# A minibinder for an Asgard metal-dependent transcriptional regulator

The target is a metal-dependent transcriptional regulator from the Asgard group.

Target sequence: MTDKTEHNITSTIEDYLETILVLSEKKDYAKVTEIAEFHNISKASVTEMIAKLKKMGFVNSEKYGTISLTPKGKEIAQKVKNKHEILLVFLLLIGVKPENANLDCCVMEHNLTKETIEKLGLFINFLQTEEQKDILERFRKFMKEQSK

Starting binder: SNPFKSDKEAEDFHNGHPYLSREEKRQRVKELKEILRALEEEKKDPGLSEGERMNTILGITQVEVAIDELEDQIEEEEAADAN

The two are predicted to dock like this:
Amino acid sequence: MTDKTEHNITSTIEDYLETILVLSEKKDYAKVTEIAEFHNISKASVTEMIAKLKKMGFVNSEKYGTISLTPKGKEIAQKVKNKHEILLVFLLLIGVKPENANLDCCVMEHNLTKETIEKLGLFINFLQTEEQKDILERFRKFMKEQSK
Amino acid sequence: SNPFKSDKEAEDFHNGHPYLSREEKRQRVKELKEILRALEEEKKDPGLSEGERMNTILGITQVEVAIDELEDQIEEEEAADAN
């Protein structure tokens, strides 16, 4: 298999870790059934990936099909979630409709460099100051005028 | 993931509010502005981590997009009635 296949496996690992993090927010674990439902895949496929994540040191398997993130797995999951949120905010701010923003965010988060995402995060934080609220309003007006 | 804090908000946004009257749209805008103010107060919390702050910013952005879309629909309907 080529580097493209290895890249896709890495992206799938990141998606799983983010899913486990989100599902664990209130109870510190996720269930195999919840992960299967979230990704709309079989429990067997999830179990196979969980075994892989366990070997990589990212998760612990608990009794009764419960999954928890190790500290290492949680660190990776939080970074992936942060990248996702930065990209989604950016796309929404520039006027990409929510439907496309969600699709494109997923594509971008697996393909952009760390530096680019960090700079986008800084730009977003700059725009969120009280002084910069007028910039976003002016940009929105500009976009509406360009489309007539 | 869900761009709003609740499943109901996500459904309303996704559906584009096809069955709301103009007055119902105005009421929804009022509700969304209340949510927006609460999120802006959350953003000011100095105890937020960097990730928590970005999550709050995402919520703010999603609510602002929803408000803008509803206000545009109200304006279009008002312009149509003026003809």

All structures and effects on binding described here are computed predictions, not measurements.

## Binder helix 3 and its flanks

Round 1 makes the edits M54Y and T61F in the starting design, which is the first template, meaning the best design so far. Both sit on binder helix 3, where M54 rests against target E85, I86 and I124, and T61 against target L92 and L93. The variant ranks far lower than the template. It has no reliable predicted placement, so its contacts are unknown. One or both aromatic rings may be too bulky for sites that hold a flexible methionine and a small threonine.

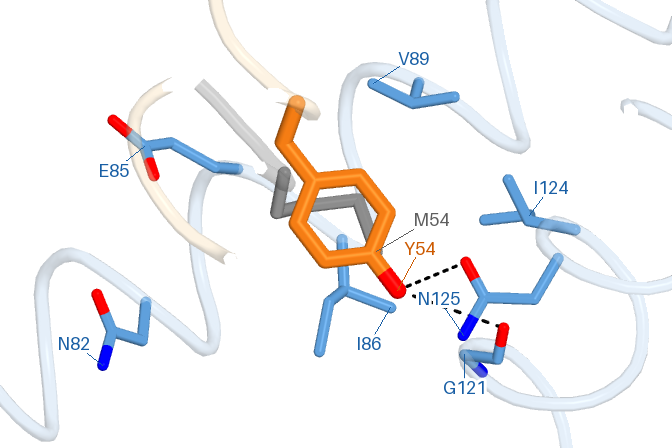
M54Y near target E85, I86 and I124, with the old side chain gray, the new one orange and target residues blue. These views use one predicted model apiece and draw its polar contacts as dashes; the discussion ignores those that don't recur across predictions.

Round 2 combines K43E on helix 2 with R53L and V65F on helix 3. K43 hydrogen-bonds to target Q128, including its backbone, R53 hydrogen-bonds to target N125, and V65 grazes target L92 and P98. Together the edits are predicted to destabilize the complex greatly, and the binding geometry becomes uncertain. Lost hydrogen-bond donors and crowding by phenylalanine are both plausible causes.

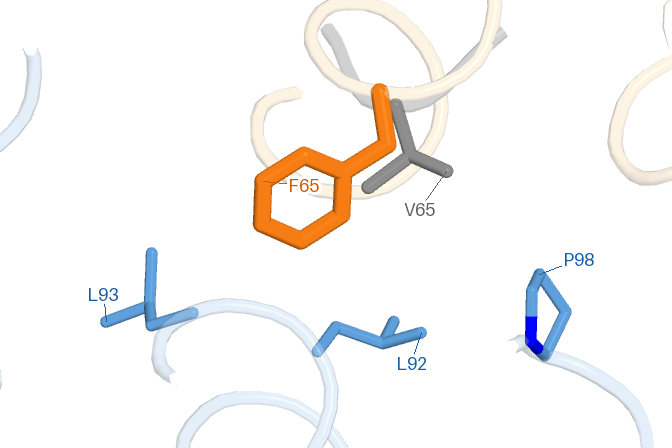
V65F, overlaid on the template's pose, beside target L92, L93 and P98.

Round 3 tries P3F in a loop, with N55S and A66L on helix 3. Only N55 has a steady partner, lying against target E85 and hydrogen-bonding to it. The design ranks about level with the template, which is kept. S55 preserves the hydrogen bond without the packing, while F3 and L66 make no lasting contact. A small donor appears sufficient for this carboxylate.

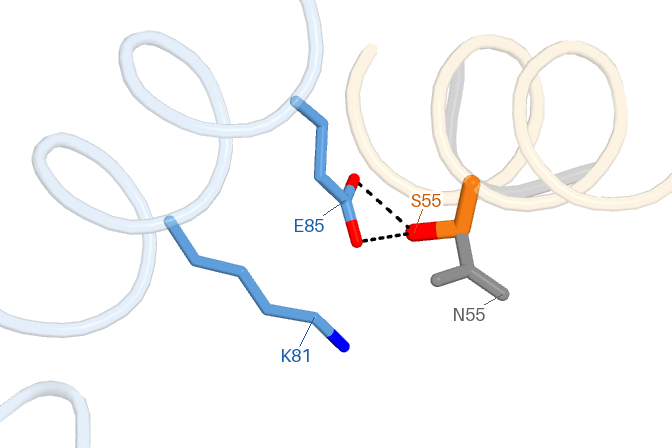
N55S beside target K81 and E85.

Round 4 makes D68F and E69A farther along helix 3, where D68 forms a salt bridge with target K144 and E69 brushes target P98. Predicted binding is essentially unchanged, and neither edit is adopted. F68 lies against target R140, binder E75 takes over the pairing with K144, and binder E40 loses its salt bridge to target K133. These charge pairs seem exchangeable, perhaps because long basic side chains can reach alternative partners.

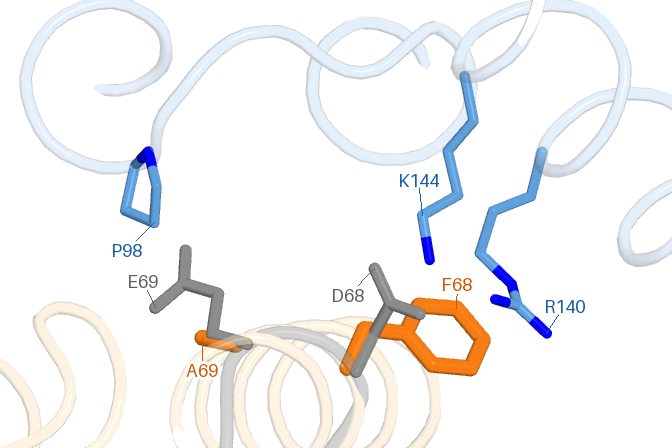
D68F and E69A with target P98, R140 and K144.

## The surface around target E85 and V89

Round 5 pairs I57W with E69A. On helix 3, I57 nestles against target V89 and Q128, while E69 only skims target P98. The variant scores far below the template and cannot be placed with confidence. Because E69A is tolerated in round 4, suspicion falls on tryptophan, whose broad indole probably cannot fit where isoleucine does.

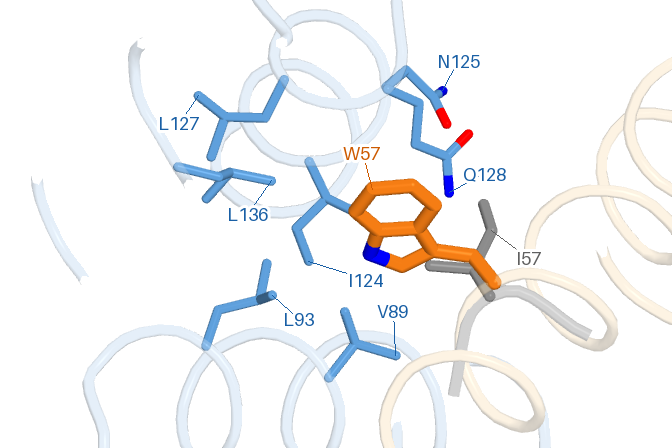
I57W among target V89, L93, I124 and Q128.

Round 6 introduces M54T and L58E. M54 covers target E85, I86 and I124, and L58, a helical turn away, meets target E85, L88 and V89. The result is expected to be a much weaker binder, with no dependable model of the complex. Threonine lacks methionine's reach, and glutamate would put a negative charge beside both nonpolar side chains and the acidic E85. Either could be costly.

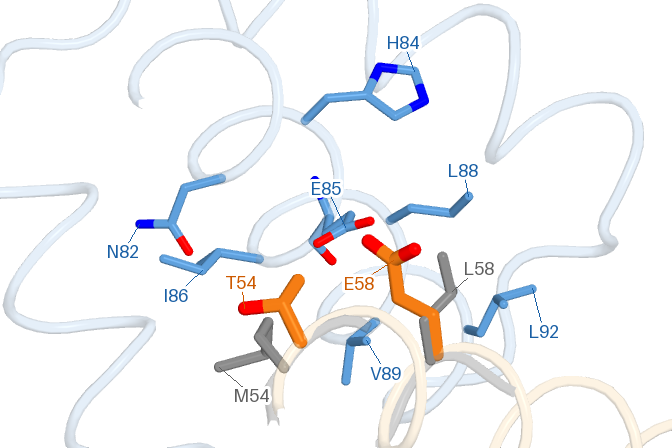
M54T and L58E, overlaid on the template's pose, near target E85, I86, L88 and V89.

Round 7 brings together E40D, N55M and V65S. In the template, E40 on helix 2 pairs with target K133, N55 hydrogen-bonds to target E85, and V65 lightly touches target L92 and P98. This combination ranks far lower, and its position on the target is unresolved. Aspartate shortens the acid's reach, methionine cannot donate the hydrogen bond, and serine removes nonpolar surface, but their shares of the loss cannot be separated.

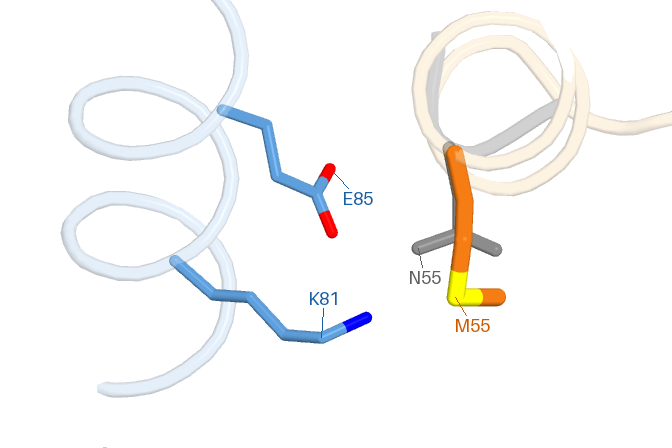
N55M next to target K81 and E85.

In round 8 the edits are S1H, L58M and E69Q. The terminal S1 has no steady partner, L58 sits against target E85, L88 and V89, and E69 just reaches target P98. A large destabilization is predicted, with no trustworthy pose. Since the other positions hardly engage the target, L58M is the likeliest cause. If so, hydrophobicity alone is insufficient here, and leucine's branched shape matters.

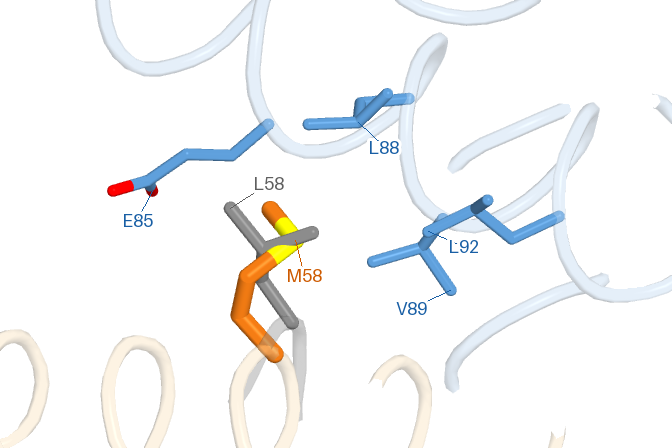
L58M facing target E85, L88, V89 and L92.

Round 9 makes M54R and D68H, replacing the methionine against target E85, I86 and I124 and the aspartate paired with target K144. The design scores below the template. In a shifted pose, R54 hydrogen-bonds to target N82 and lies along N82, E85 and I86, but leaves I124. H68 leans on target R140, binder D72 and E75 form salt bridges with R140 and K144 respectively, and binder N55 stops packing against E85. The new polar contacts apparently fail to repay the loss of methionine's nonpolar fit.

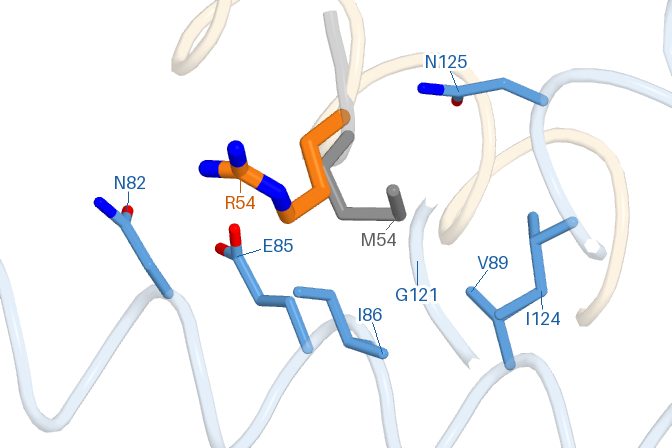
M54R with target N82, E85, I86 and I124.

Round 10 replaces the same template residues, with the same original partners, through M54R and D68F. This version ranks far lower than the template. R54 again trades target I124 for N82, and F68 meets target R140. Binder T61, E64 and V65 gain packing against target V89, L136 and L92 respectively, while binder E40 loses its salt bridge and N55 its packing. The tolerance of D68F in round 4 points toward arginine as the liability, although the contacts do not clearly explain why this loss exceeds that of round 9.

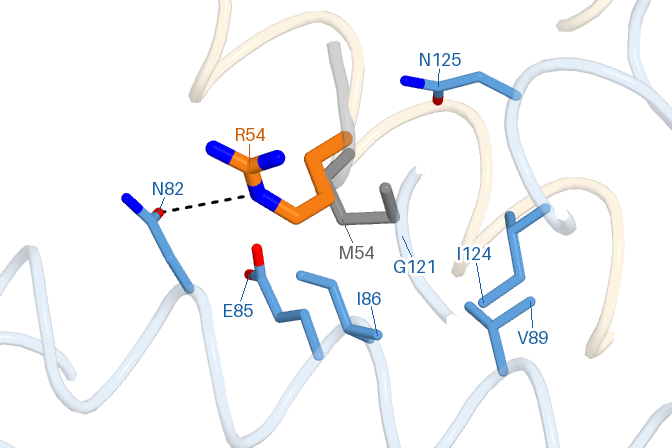
M54R amid target N82, E85, I86, V89 and I124.

Round 11 tests S1F, E40N and L58F. S1 makes no lasting contact, E40 pairs with target K133, and L58 lies across target E85, L88 and V89. The edits are predicted to destabilize the complex severely, leaving no credible arrangement to inspect. The E40 salt bridge also disappears in round 4 without a net penalty, so a poor fit of the ring at position 58 is the more likely explanation.

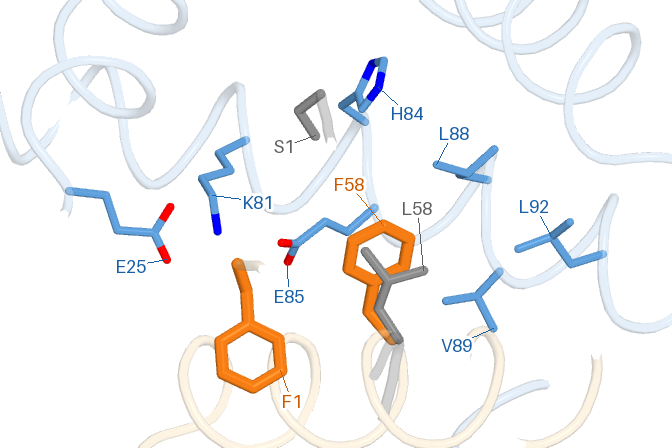
L58F and S1F, shown with target E25, E85, L88 and V89.

Round 12 edits successive turns of helix 3 with G51Y, M54V and L58T. G51 scarcely meets target N82 and E85, whereas M54 and L58 together cover target E85, I86, L88, V89 and I124. A much weaker binder is expected. Y51 reaches target L21, Q78 and K81, but V54 rests only against N82. T58 hydrogen-bonds to E85 and retains V89 while losing L88, and binder N55 lets go of E85. The shorter, beta-branched residues probably leave the nonpolar patch poorly covered, a loss that tyrosine's new contacts do not offset.

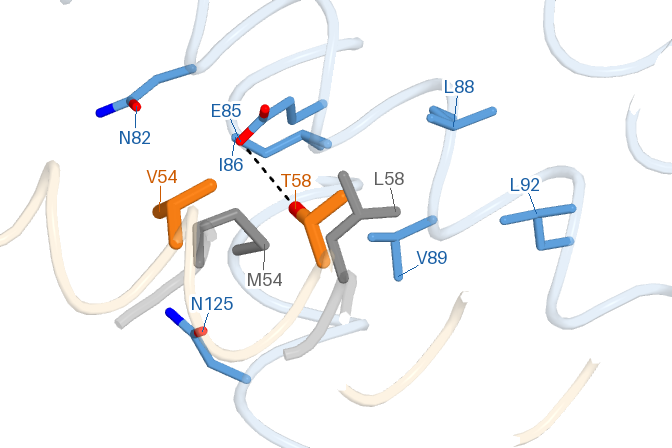
M54V and L58T opposite target N82, E85, I86, L88 and V89.

## Binder helices 1 and 2 alongside helix 3

Round 13, still working from the starting design, makes K43T and G51P. K43 hydrogen-bonds to target Q128, and G51 grazes target N82 and E85. The variant scores about the same as the template and is not carried forward. T43 has no steady partner, P51 remains in faint contact, and binder E50 gains a hydrogen bond to target N125. The lysine's bonds thus seem dispensable or replaceable. Proline may be accepted because it sits near the start of helix 3, where its missing backbone NH matters little.

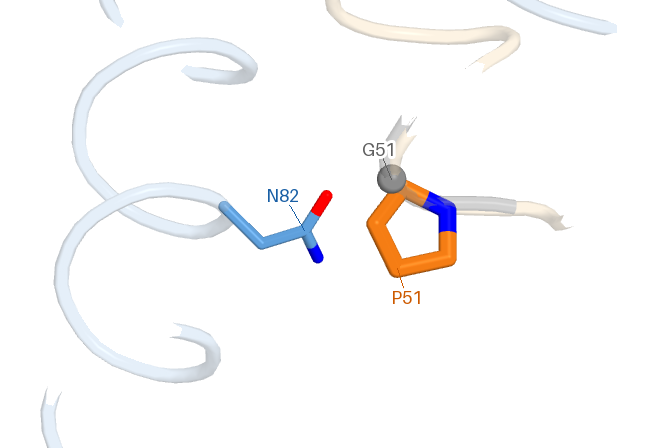
G51P beside target N82.

Round 14 places one edit on each helix: F13L, K44Y and I57T. F13 has no steady target contact, K44 brushes target E130, and I57 fits against target V89 and Q128. The design ranks far lower. L13 remains unengaged, Y44 hydrogen-bonds to E130, T57 keeps isoleucine's partners, and binder E40 loses its salt bridge. These contacts explain little of the drop. Threonine may cover V89 less well, or F13 may help support the binder's own fold.

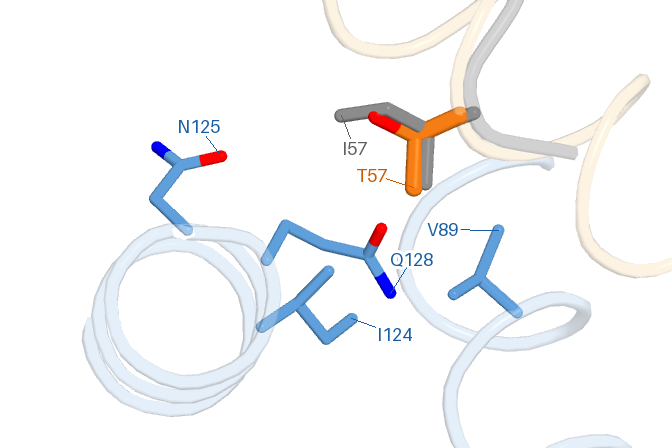
I57T near target V89, I124, N125 and Q128.

Round 15 combines H14Y and N55H. H14 on helix 1 only skims target E99, while N55 packs against target E85 and hydrogen-bonds to it. The variant ranks higher and becomes the template, carrying both edits forward. Y14 now rests on target P98, and H55 keeps both kinds of contact with E85. Aromatic rings stack well against proline, which makes tyrosine an attractive explanation, though neither edit is tested alone.

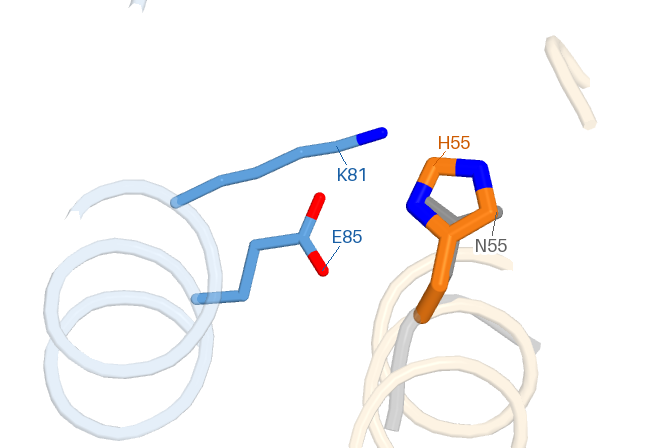
N55H alongside target K81 and E85.

Round 16 applies E50Y, R53S and L58N to helix 3. E50 lightly touches target N82, R53 hydrogen-bonds to target N125, and L58 covers target E85, L88 and V89. The design scores far below the template, and no reliable pose emerges. Asparagine is near leucine in size, but its amide is costly to bury against nonpolar residues. That reading agrees with the losses accompanying every other replacement of L58, although the companion edits may contribute.

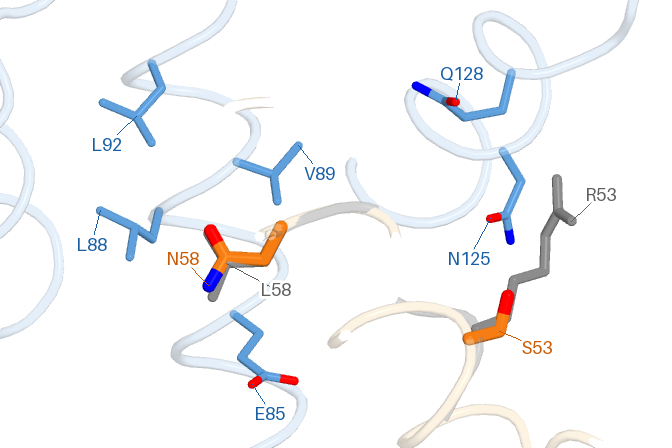
L58N and R53S, overlaid on the template's pose, with target E85, L88, V89 and N125.

Round 17 makes V29I, H55S and Q62M. V29 on helix 2 has no steady target partner, H55 packs against and hydrogen-bonds to target E85, and Q62 on helix 3 grazes target L88 and L92. The edits are predicted to stabilize the complex, and all three enter the template. S55 keeps the hydrogen bond, I29 stays out of the interface, and M62 only brushes L92. Elsewhere, binder F13 gains packing against L92 and Y14 against target N102, while binder K43 loses its bond to the backbone of target Q128. The benefit may be indirect, with helix 1 settling more closely onto the target, and no single edit can be credited.

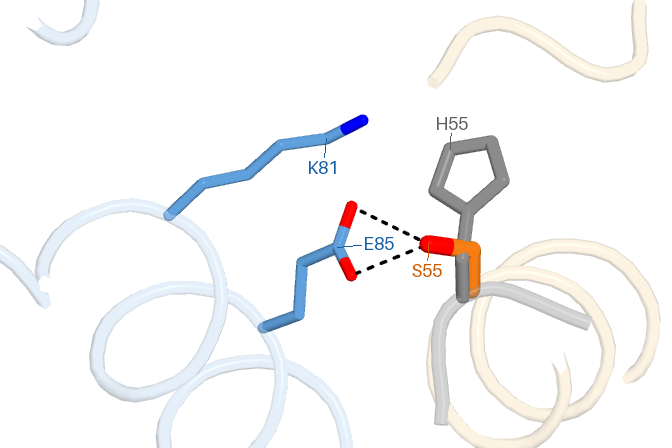
H55S with target K81 and E85.

Round 18 tries Y14W and H17L. Y14 lies against target P98 and N102, and H17 occupies a loop without lasting target contact. The variant is expected to be a weaker binder, so the template stands. W14 retains P98 but loses N102, and binder F13 no longer packs against target L92 and P98. The larger ring may disturb the seating of helix 1, though an effect of the loop edit cannot be excluded.

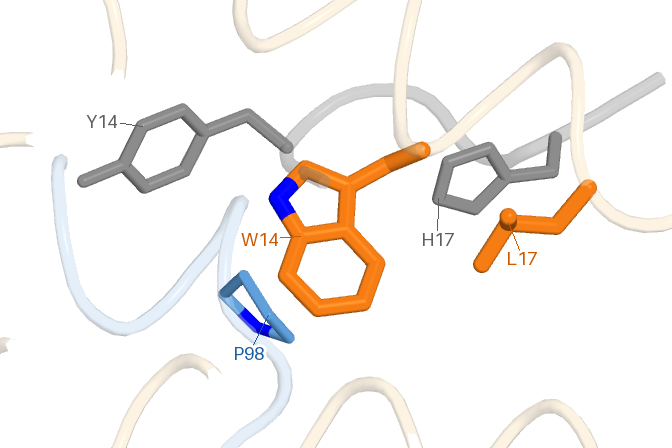
Y14W and H17L with target P98, the earlier binder overlaid on the variant's pose.

## The interface as a whole

The best design overall comes from round 17. It differs from the start by H14Y, V29I, N55S and Q62M, ranks far higher than the start, and has a confidently predicted interface.

Final binder: SNPFKSDKEAEDFYNGHPYLSREEKRQRIKELKEILRALEEEKKDPGLSEGERMSTILGITMVEVAIDELEDQIEEEEAADAN

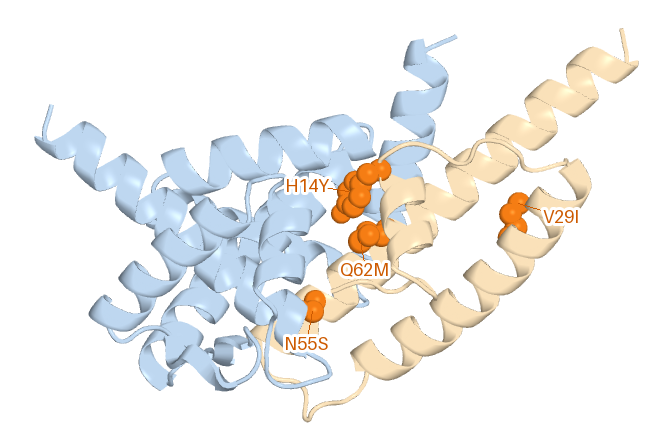
The final complex, with the target pale blue, the binder pale orange and side chains that differ from the start as orange spheres.

The predictions favor a closely fitted, largely nonpolar stripe on binder helix 3. It consists of a flexible M54 reaching target I86 and I124, a compact I57 against V89 and Q128, a branched L58 across E85, L88 and V89, and a small T61 against L92 and L93. Beside it, binder position 55 suits a hydrogen-bond donor for target E85, and serine is enough.

They also favor aromatic residues on helix 1, with F13 against target L92 and P98 and a tyrosine at position 14 against P98 and N102. Binder V65 adds packing on P98. At the rim, binder K43 hydrogen-bonds to target Q128 and binder E64 pairs with target R140, but such polar contacts appear more exchangeable than the central packing.

The changes to avoid, on these predictions, are those that put large rings, charges or shorter side chains into the stripe, and even methionine in place of L58 is suspect. Every variant that edits position 54, 57, 58 or 61 ranks lower, although always with other edits present, and new contacts elsewhere never make up the difference.